A tyrosine carried on a helix, beside a proline-rich loop, was the landmark of this site on a DUF4019 domain-containing protein from Massilia. The binder was an antibody Fv. All the structures and outcomes that follow were computed, so they are plausible predictions that no experiment has checked.

The target sequence: MTMRFAIAVLAASMLVASPARAERASAIHKSQEAAVAWLDLVDSGQYAESWDHAATSFQYAISKPRWSEKVRALRAPLGPVRARRLKWAKYTETLPDLPSGQYVVLEYETRFDNRVSATEKVTPVQDNNGVWKVSSYAID

The starting Fv: VH: EVQLVQSGAEVKKPGESLRISCKGSGYGFNYLQISWVRQMPGKGLEWMGRIIAYASEINYSPSFQGHVTLSADKSISTAYLQWSSLKASDTAIYYCARFLPFFGKPYDSWGQGTLVTVSS VL: DIQMTQSPSSLSASVGDRVTITCRASQSIENYLNWYQQKPGKAPKLLIYAASKLESGVPSRFSGRLSGTDFTLTISSLQPEDFATYYCQQAYSTTRTFGQGTKVEIK

The predicted pose of the binder on its target:
Amino acid sequence: MTMRFAIAVLAASMLVASPARAERASAIHKSQEAAVAWLDLVDSGQYAESWDHAATSFQYAISKPRWSEKVRALRAPLGPVRARRLKWAKYTETLPDLPSGQYVVLEYETRFDNRVSATEKVTPVQDNNGVWKVSSYAID
Amino acid sequence: EVQLVQSGAEVKKPGESLRISCKGSGYGFNYLQISWVRQMPGKGLEWMGRIIAYASEINYSPSFQGHVTLSADKSISTAYLQWSSLKASDTAIYYCARFLPFFGKPYDSWGQGTLVTVSS
Amino acid sequence: DIQMTQSPSSLSASVGDRVTITCRASQSIENYLNWYQQKPGKAPKLLIYAASKLESGVPSRFSGRLSGTDFTLTISSLQPEDFATYYCQQAYSTTRTFGQGTKVEIK
């Protein structure tokens, strides 16, 4: 492939690739980093700290003591995490239970000592400062 | 726990204005997401709209867009439903309800309802 | 708007009967479907969320299931306190919608 052909192909690809697609890819990457950091707190039993690092909407919905009690009840029977695999990620600007914003829904398949397969949903949101924080957690 | 207390029953005439209230108490009281639901006499539940007070975000059902106004005063943890001009067909019980964004549990808290009677 | 078609509109049953109420969504709503119970003169009460998850304090005789866009609420053994009107509600979109309701009456 000649240098002129390669440049033309790259330019055409860059012109077709929208800024929105690049922003969504960056959002997905950053949200995964935020989710992993937050899940590390939950996995190590630092439930109060996981509340401190959660999004404002998370903190408004549940008190720190009640979150700690609830997440302990969900996680303690499962035992330690042995493996966690991202199944899919979806960027969205609307969720029915949350205000409009920039969200990424992350679904993990997770193995625990006492449960061979569980589904975790972690939903980071971007705040006004551009920081990604977990706004929702569910485990089935 | 969040508790929702609504203003008392109202008897009004067509063309009059009205504002009814829904006051939240308990944890997170002034930042809750509040929906309003109408129930006409002998009829089912109708979603009217919602307000997310801390985000200043309001969404209306198409059926109520332009007929009612939702608002809130965060300083007193109170949401409002307002009509500028009531009709006889506005006779109903109006409920407020809280969203729960965690674990898929919306509307676990409801106000007691406000009966609005509009007649000439 | 997502239409929720609830049936039947009413039914008569005896204490101990198995009762099934259905809702159909006009499009996929995943599992974002809630069931409420309302007694005369009272606010609605959440029974089931996420199609199948029982709200705290709700008796285990209540259960929910989904298949595609079809949702069912089952009361395995009807009790005197279960005579009420039941509503499904989709929570998939910001504009929520309720089914028309099912009145469960004593035979």

Numbering runs sequentially along each chain. Antibody residues are marked HC (heavy chain) or LC (light chain), and unmarked residues belong to the target.

That tyrosine, Tyr60, lay against HC Tyr31 and HC Tyr54. In the neighbouring loop, Pro99 was surrounded by CDR-H2, and Asp97 formed a salt bridge with LC Arg96. CDR-H3 reached a largely nonpolar patch around Ile62, Leu74 and Tyr137. Each variant was made from the best design so far, its parent, and compared with it.

The first variant, with phenylalanine in place of HC Tyr54 and arginine in place of HC Phe102, underperformed badly in silico. The CDR-H2 tyrosine had rested on Tyr60 and Pro99, and the CDR-H3 phenylalanine on Phe58, Ala61, Ile62 and Ser136. The variant could not be placed reliably on the target. A charge in such nonpolar surroundings was a plausible cause, although the two mutations could not be separated.

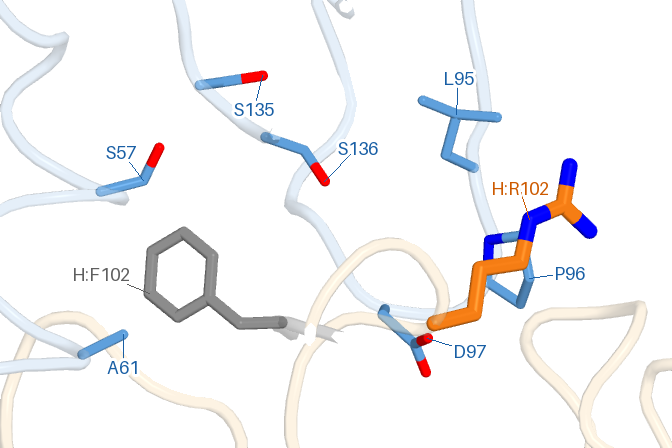
Arginine (orange) in place of HC Phe102 (gray), overlaid on the parent's pose, with target residues including Ala61, Asp97 and Ser136 in blue. Each close-up shows one of several predicted models, with close polar atoms joined by dashes; a bond that most other predictions lack is treated as absent in the text.

Aspartate in place of HC Glu57, together with tryptophan in place of HC Phe103, underperformed. The shorter acid kept its hydrogen bond to the Ser100 backbone but lost the one to the side chain. The phenylalanine had lain against Lys70, Leu74 and Tyr137, whereas the tryptophan settled on Leu95 and Pro96, perhaps too bulky for the original spot. HC Tyr54 also left Tyr60, and a new salt bridge from LC Glu30 to Lys121 did not rescue the design.

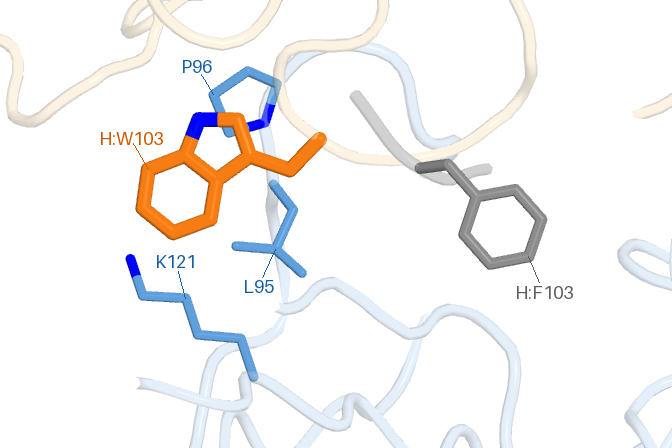
Tryptophan in place of HC Phe103 near Leu95, Pro96 and Lys121, with the parent overlaid on the new pose.

With glutamate in place of HC Lys105 and tyrosine in place of LC Arg96, the design fell behind its parent. The glutamate turned a like-charge encounter with Lys70 into a salt bridge. In CDR-L3, however, the arginine's salt bridge to Asp97 and hydrogen bond to the Pro96 backbone gave way to a neutral hydrogen bond with Asp97. The pose shifted and HC Tyr54 lost Tyr60, so these costs may have outweighed the repaired charge.

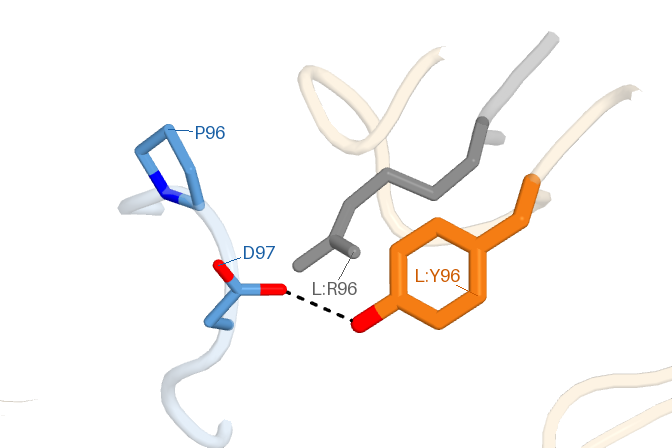
Tyrosine in place of LC Arg96, beside Pro96 and Asp97.

Arginine in place of LC Thr94 performed about as well as the parent. The threonine had made no lasting contact, while the arginine leaned on the target's Thr94 and hydrogen-bonded to Ser100 and the backbone of Leu95 and Leu98. These contacts did not explain the flat result, and the mutation was not kept.

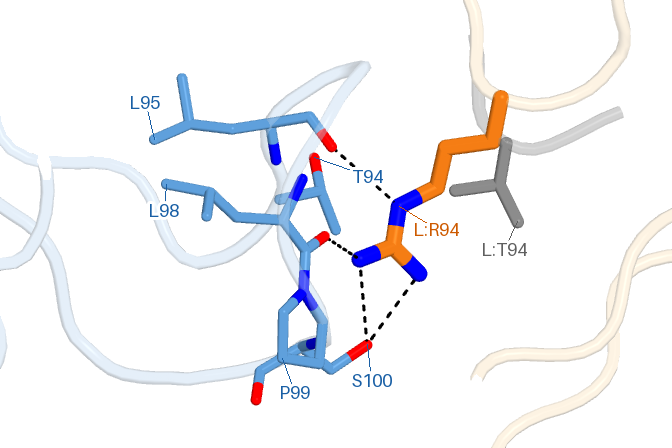
Arginine in place of LC Thr94, with the target's Thr94, Leu95, Leu98 and Ser100.

Aspartate in place of HC Tyr54 and glutamine in place of HC Phe103 underperformed by a wide margin. Two rings, one on Tyr60 and Pro99 and the other on Lys70, Leu74 and Tyr137, had become polar side chains, and no trustworthy pose emerged. Either loss of nonpolar packing could have been responsible.

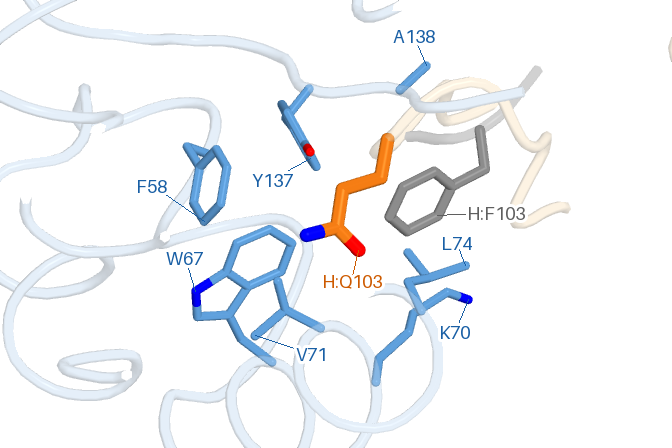
Glutamine in place of HC Phe103, overlaid on the parent's pose near Trp67, Lys70, Leu74 and Tyr137.

Glutamate in place of HC Tyr107, combined with arginine in place of LC Thr94, outperformed the starting design in silico and became the parent. Neither residue at HC 107 touched the target steadily, and the arginine hydrogen-bonded to Ser100. Since the arginine alone had been neutral, the gain probably came from the CDR-H3 mutation or from the pairing, for reasons the contacts did not reveal.

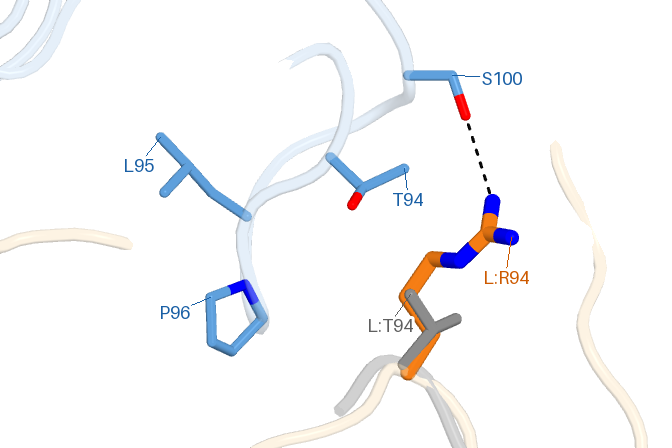
Arginine in place of LC Thr94, near the target's Thr94, Leu95, Pro96 and Ser100.

The variant with histidine in place of HC Tyr27 and leucine in place of HC Ile52 underperformed this new parent. In CDR-H1, histidine preserved the packing on Ile62 and Ser63 and the hydrogen bond to the Gln59 backbone, and added one to the Ile62 backbone. Isoleucine had covered Leu98 and Pro99, but leucine reached only the proline, which made it the likelier culprit.

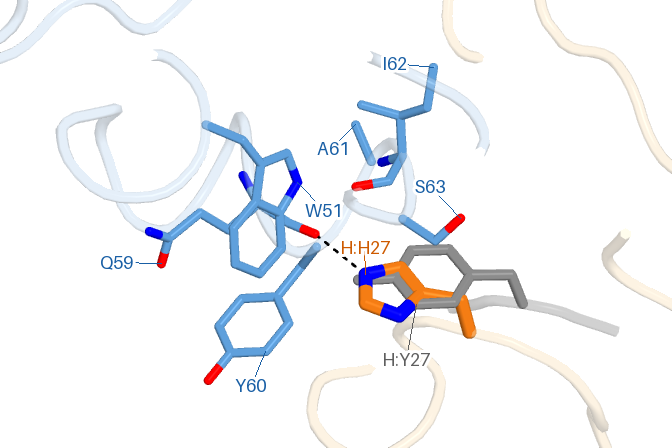
Histidine in place of HC Tyr27, beside Gln59, Ile62 and Ser63.

Arginine in place of HC Tyr31 and valine in place of HC Ile52 also did worse than the parent. The arginine still lay on Tyr60, though without an aromatic ring. The smaller valine lost Leu98 and only grazed Pro99, while HC Arg50 gained a hydrogen bond to the Leu98 backbone. Isoleucine seemed to fit this loop best, but neither of its replacements was tested alone.

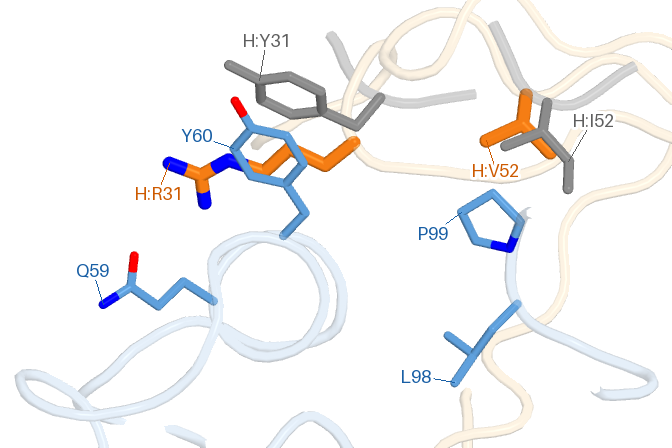
Arginine in place of HC Tyr31 and valine in place of HC Ile52, with Tyr60, Leu98 and Pro99.

Aspartate in place of HC Tyr27 made no real difference, and the parent was retained. The tyrosine's hydrogen bond to the Gln59 backbone and its packing on Ile62 and Ser63 disappeared, leaving the aspartate brushing Ser63 and Arg66. A new hydrogen bond from HC Arg98 to the Ala61 backbone may have compensated. The ring appeared less important than its contacts had suggested.

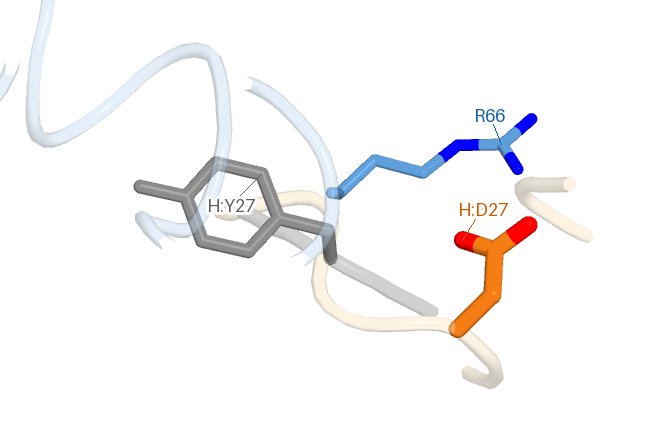
Aspartate in place of HC Tyr27 near Arg66, with the parent overlaid on the new pose.

Performance dropped sharply with asparagine in place of HC Phe103 and alanine in place of LC Glu55. In this parent the phenylalanine only skimmed Ser136 and Ala138. The asparagine sat loosely among Trp67, Lys70, Leu74 and Tyr137 to Ile139, and HC Phe102 lost Ala61. The CDR-L2 position had no steady contact before or after, so suspicion fell on an amide ill suited to a nonpolar patch.

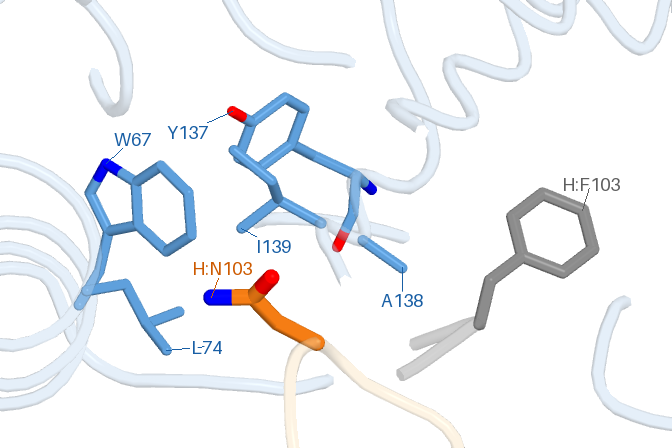
Asparagine in place of HC Phe103 near Trp67, Leu74 and Tyr137, with the parent overlaid on the new pose.

Valine in place of HC Leu100 and leucine in place of HC Phe103 outperformed the parent, and both were carried forward. The valine kept the contact with Ala61. Where the phenylalanine had hardly engaged, the leucine packed against Trp67, Leu74 and Tyr137. HC Phe102 traded Ala61 for Lys70, and HC Glu107 formed a salt bridge with Arg66. A compact hydrophobic side chain probably suited the patch, though the credit belonged to the pair.

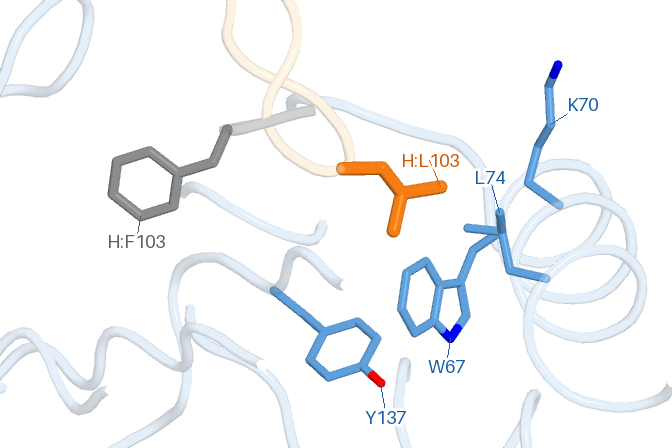
Leucine in place of HC Phe103 among Trp67, Lys70, Leu74 and Tyr137, with the parent overlaid on the new pose.

Alanine in place of HC Val100 underperformed. Valine, like leucine before it, had reached Ala61, whereas alanine made no steady contact. A lone methyl group was apparently too short to bridge the gap.

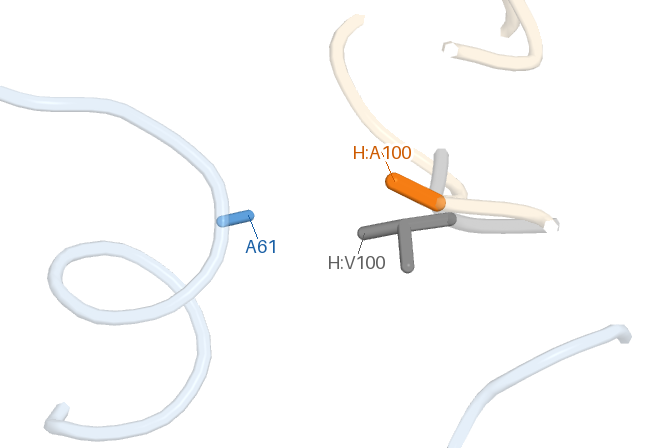
Alanine in place of HC Val100, opposite Ala61.

Phenylalanine in place of HC Tyr54, paired with valine in place of HC Arg98, lost ground in silico. The tyrosine had packed on Ser57, Tyr60 and Pro99, and the arginine had lightly touched Tyr60 and Ala61. Neither replacement held a contact. HC Gln33 also lost its hydrogen bond to the Asp97 backbone, although HC Tyr27 gained Ala61 and HC Glu107 paired with Lys70. The tyrosine's hydroxyl may have helped seat its ring, but the arginine could also have mattered.

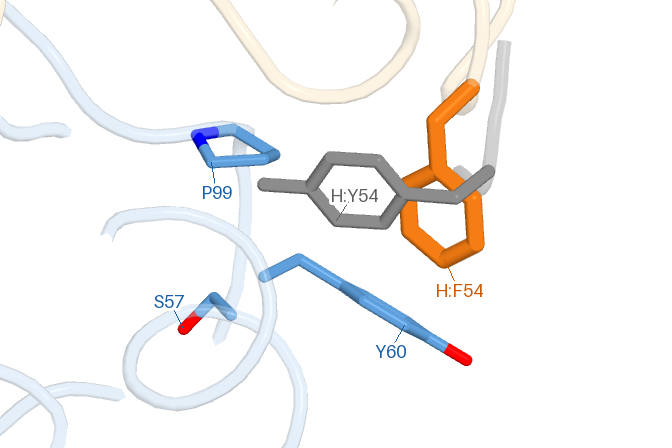
Phenylalanine in place of HC Tyr54, with Ser57, Tyr60 and Pro99.

Glutamine in place of HC Glu107 outperformed the parent and succeeded it. The salt bridge with Arg66 was exchanged for a hydrogen bond to the Ala61 backbone. An amide can donate to a backbone carbonyl, as a carboxylate cannot, and this may have anchored CDR-H3 better than pairing with a flexible arginine.

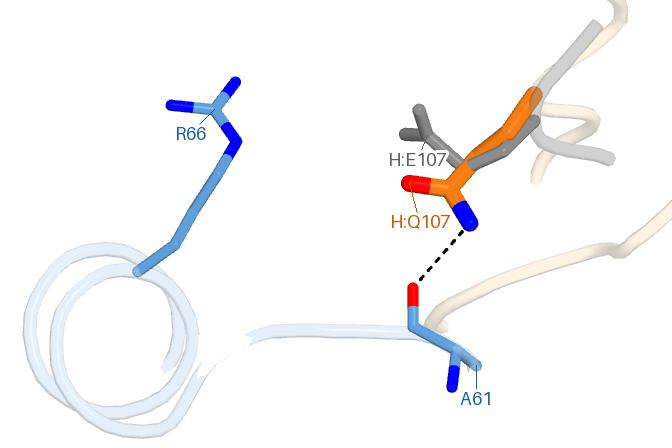
Glutamine in place of HC Glu107, with Ala61 and Arg66.

Glycine in place of HC Tyr54 underperformed heavily. The packing on Tyr60 and Pro99 vanished, and HC Gln107 lost its bond to Ala61, while HC Tyr31 picked up Thr56 and Ser57. As a single mutation, it gave the clearest evidence that this tyrosine supported the predicted interface.

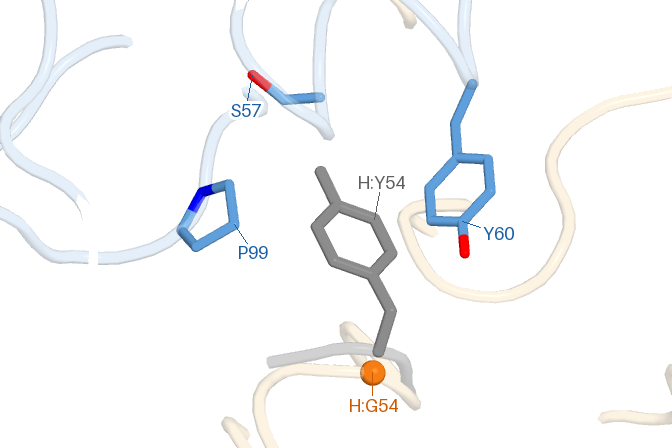
Glycine in place of HC Tyr54, with Ser57, Tyr60 and Pro99.

The best design overall therefore carried HC Val100, HC Leu103, HC Gln107 and LC Arg94. It far outperformed the starting Fv in silico, with a confidently predicted interface.

Its sequence: VH: EVQLVQSGAEVKKPGESLRISCKGSGYGFNYLQISWVRQMPGKGLEWMGRIIAYASEINYSPSFQGHVTLSADKSISTAYLQWSSLKASDTAIYYCARFVPFLGKPQDSWGQGTLVTVSS VL: DIQMTQSPSSLSASVGDRVTITCRASQSIENYLNWYQQKPGKAPKLLIYAASKLESGVPSRFSGRLSGTDFTLTISSLQPEDFATYYCQQAYSRTRTFGQGTKVEIK

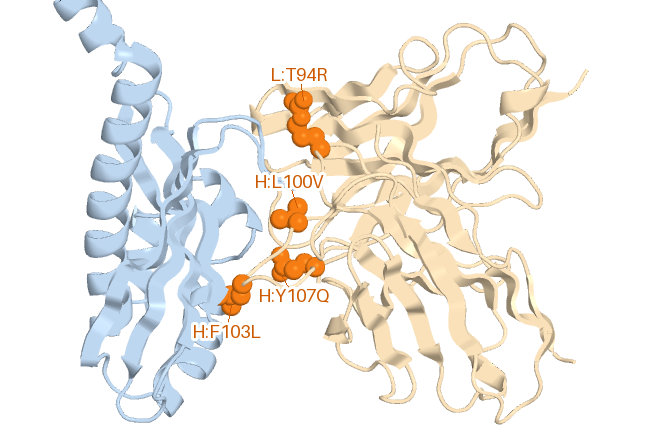
The whole final complex, with the target pale blue, the binder pale orange and the side chains that differ from the start as orange spheres.

For this target, the predictions favored a tyrosine at HC 54 spanning Tyr60 and Pro99, and a compact hydrophobic residue at HC 103 against Trp67, Leu74 and Tyr137. Near Ala61 they preferred a branched nonpolar side chain at HC 100 and a neutral amide at HC 107. On evidence from paired mutations, they supported keeping HC Tyr31 on Tyr60, HC Ile52 on Pro99, HC Glu57 at Ser100, HC Phe102 on Ile62 and LC Arg96 against Asp97. HC 27 and LC 94 were more forgiving. The changes to avoid were removing the HC Tyr54 ring, trimming HC 100 to alanine and, probably, putting polar or oversized side chains into the patch beneath CDR-H3.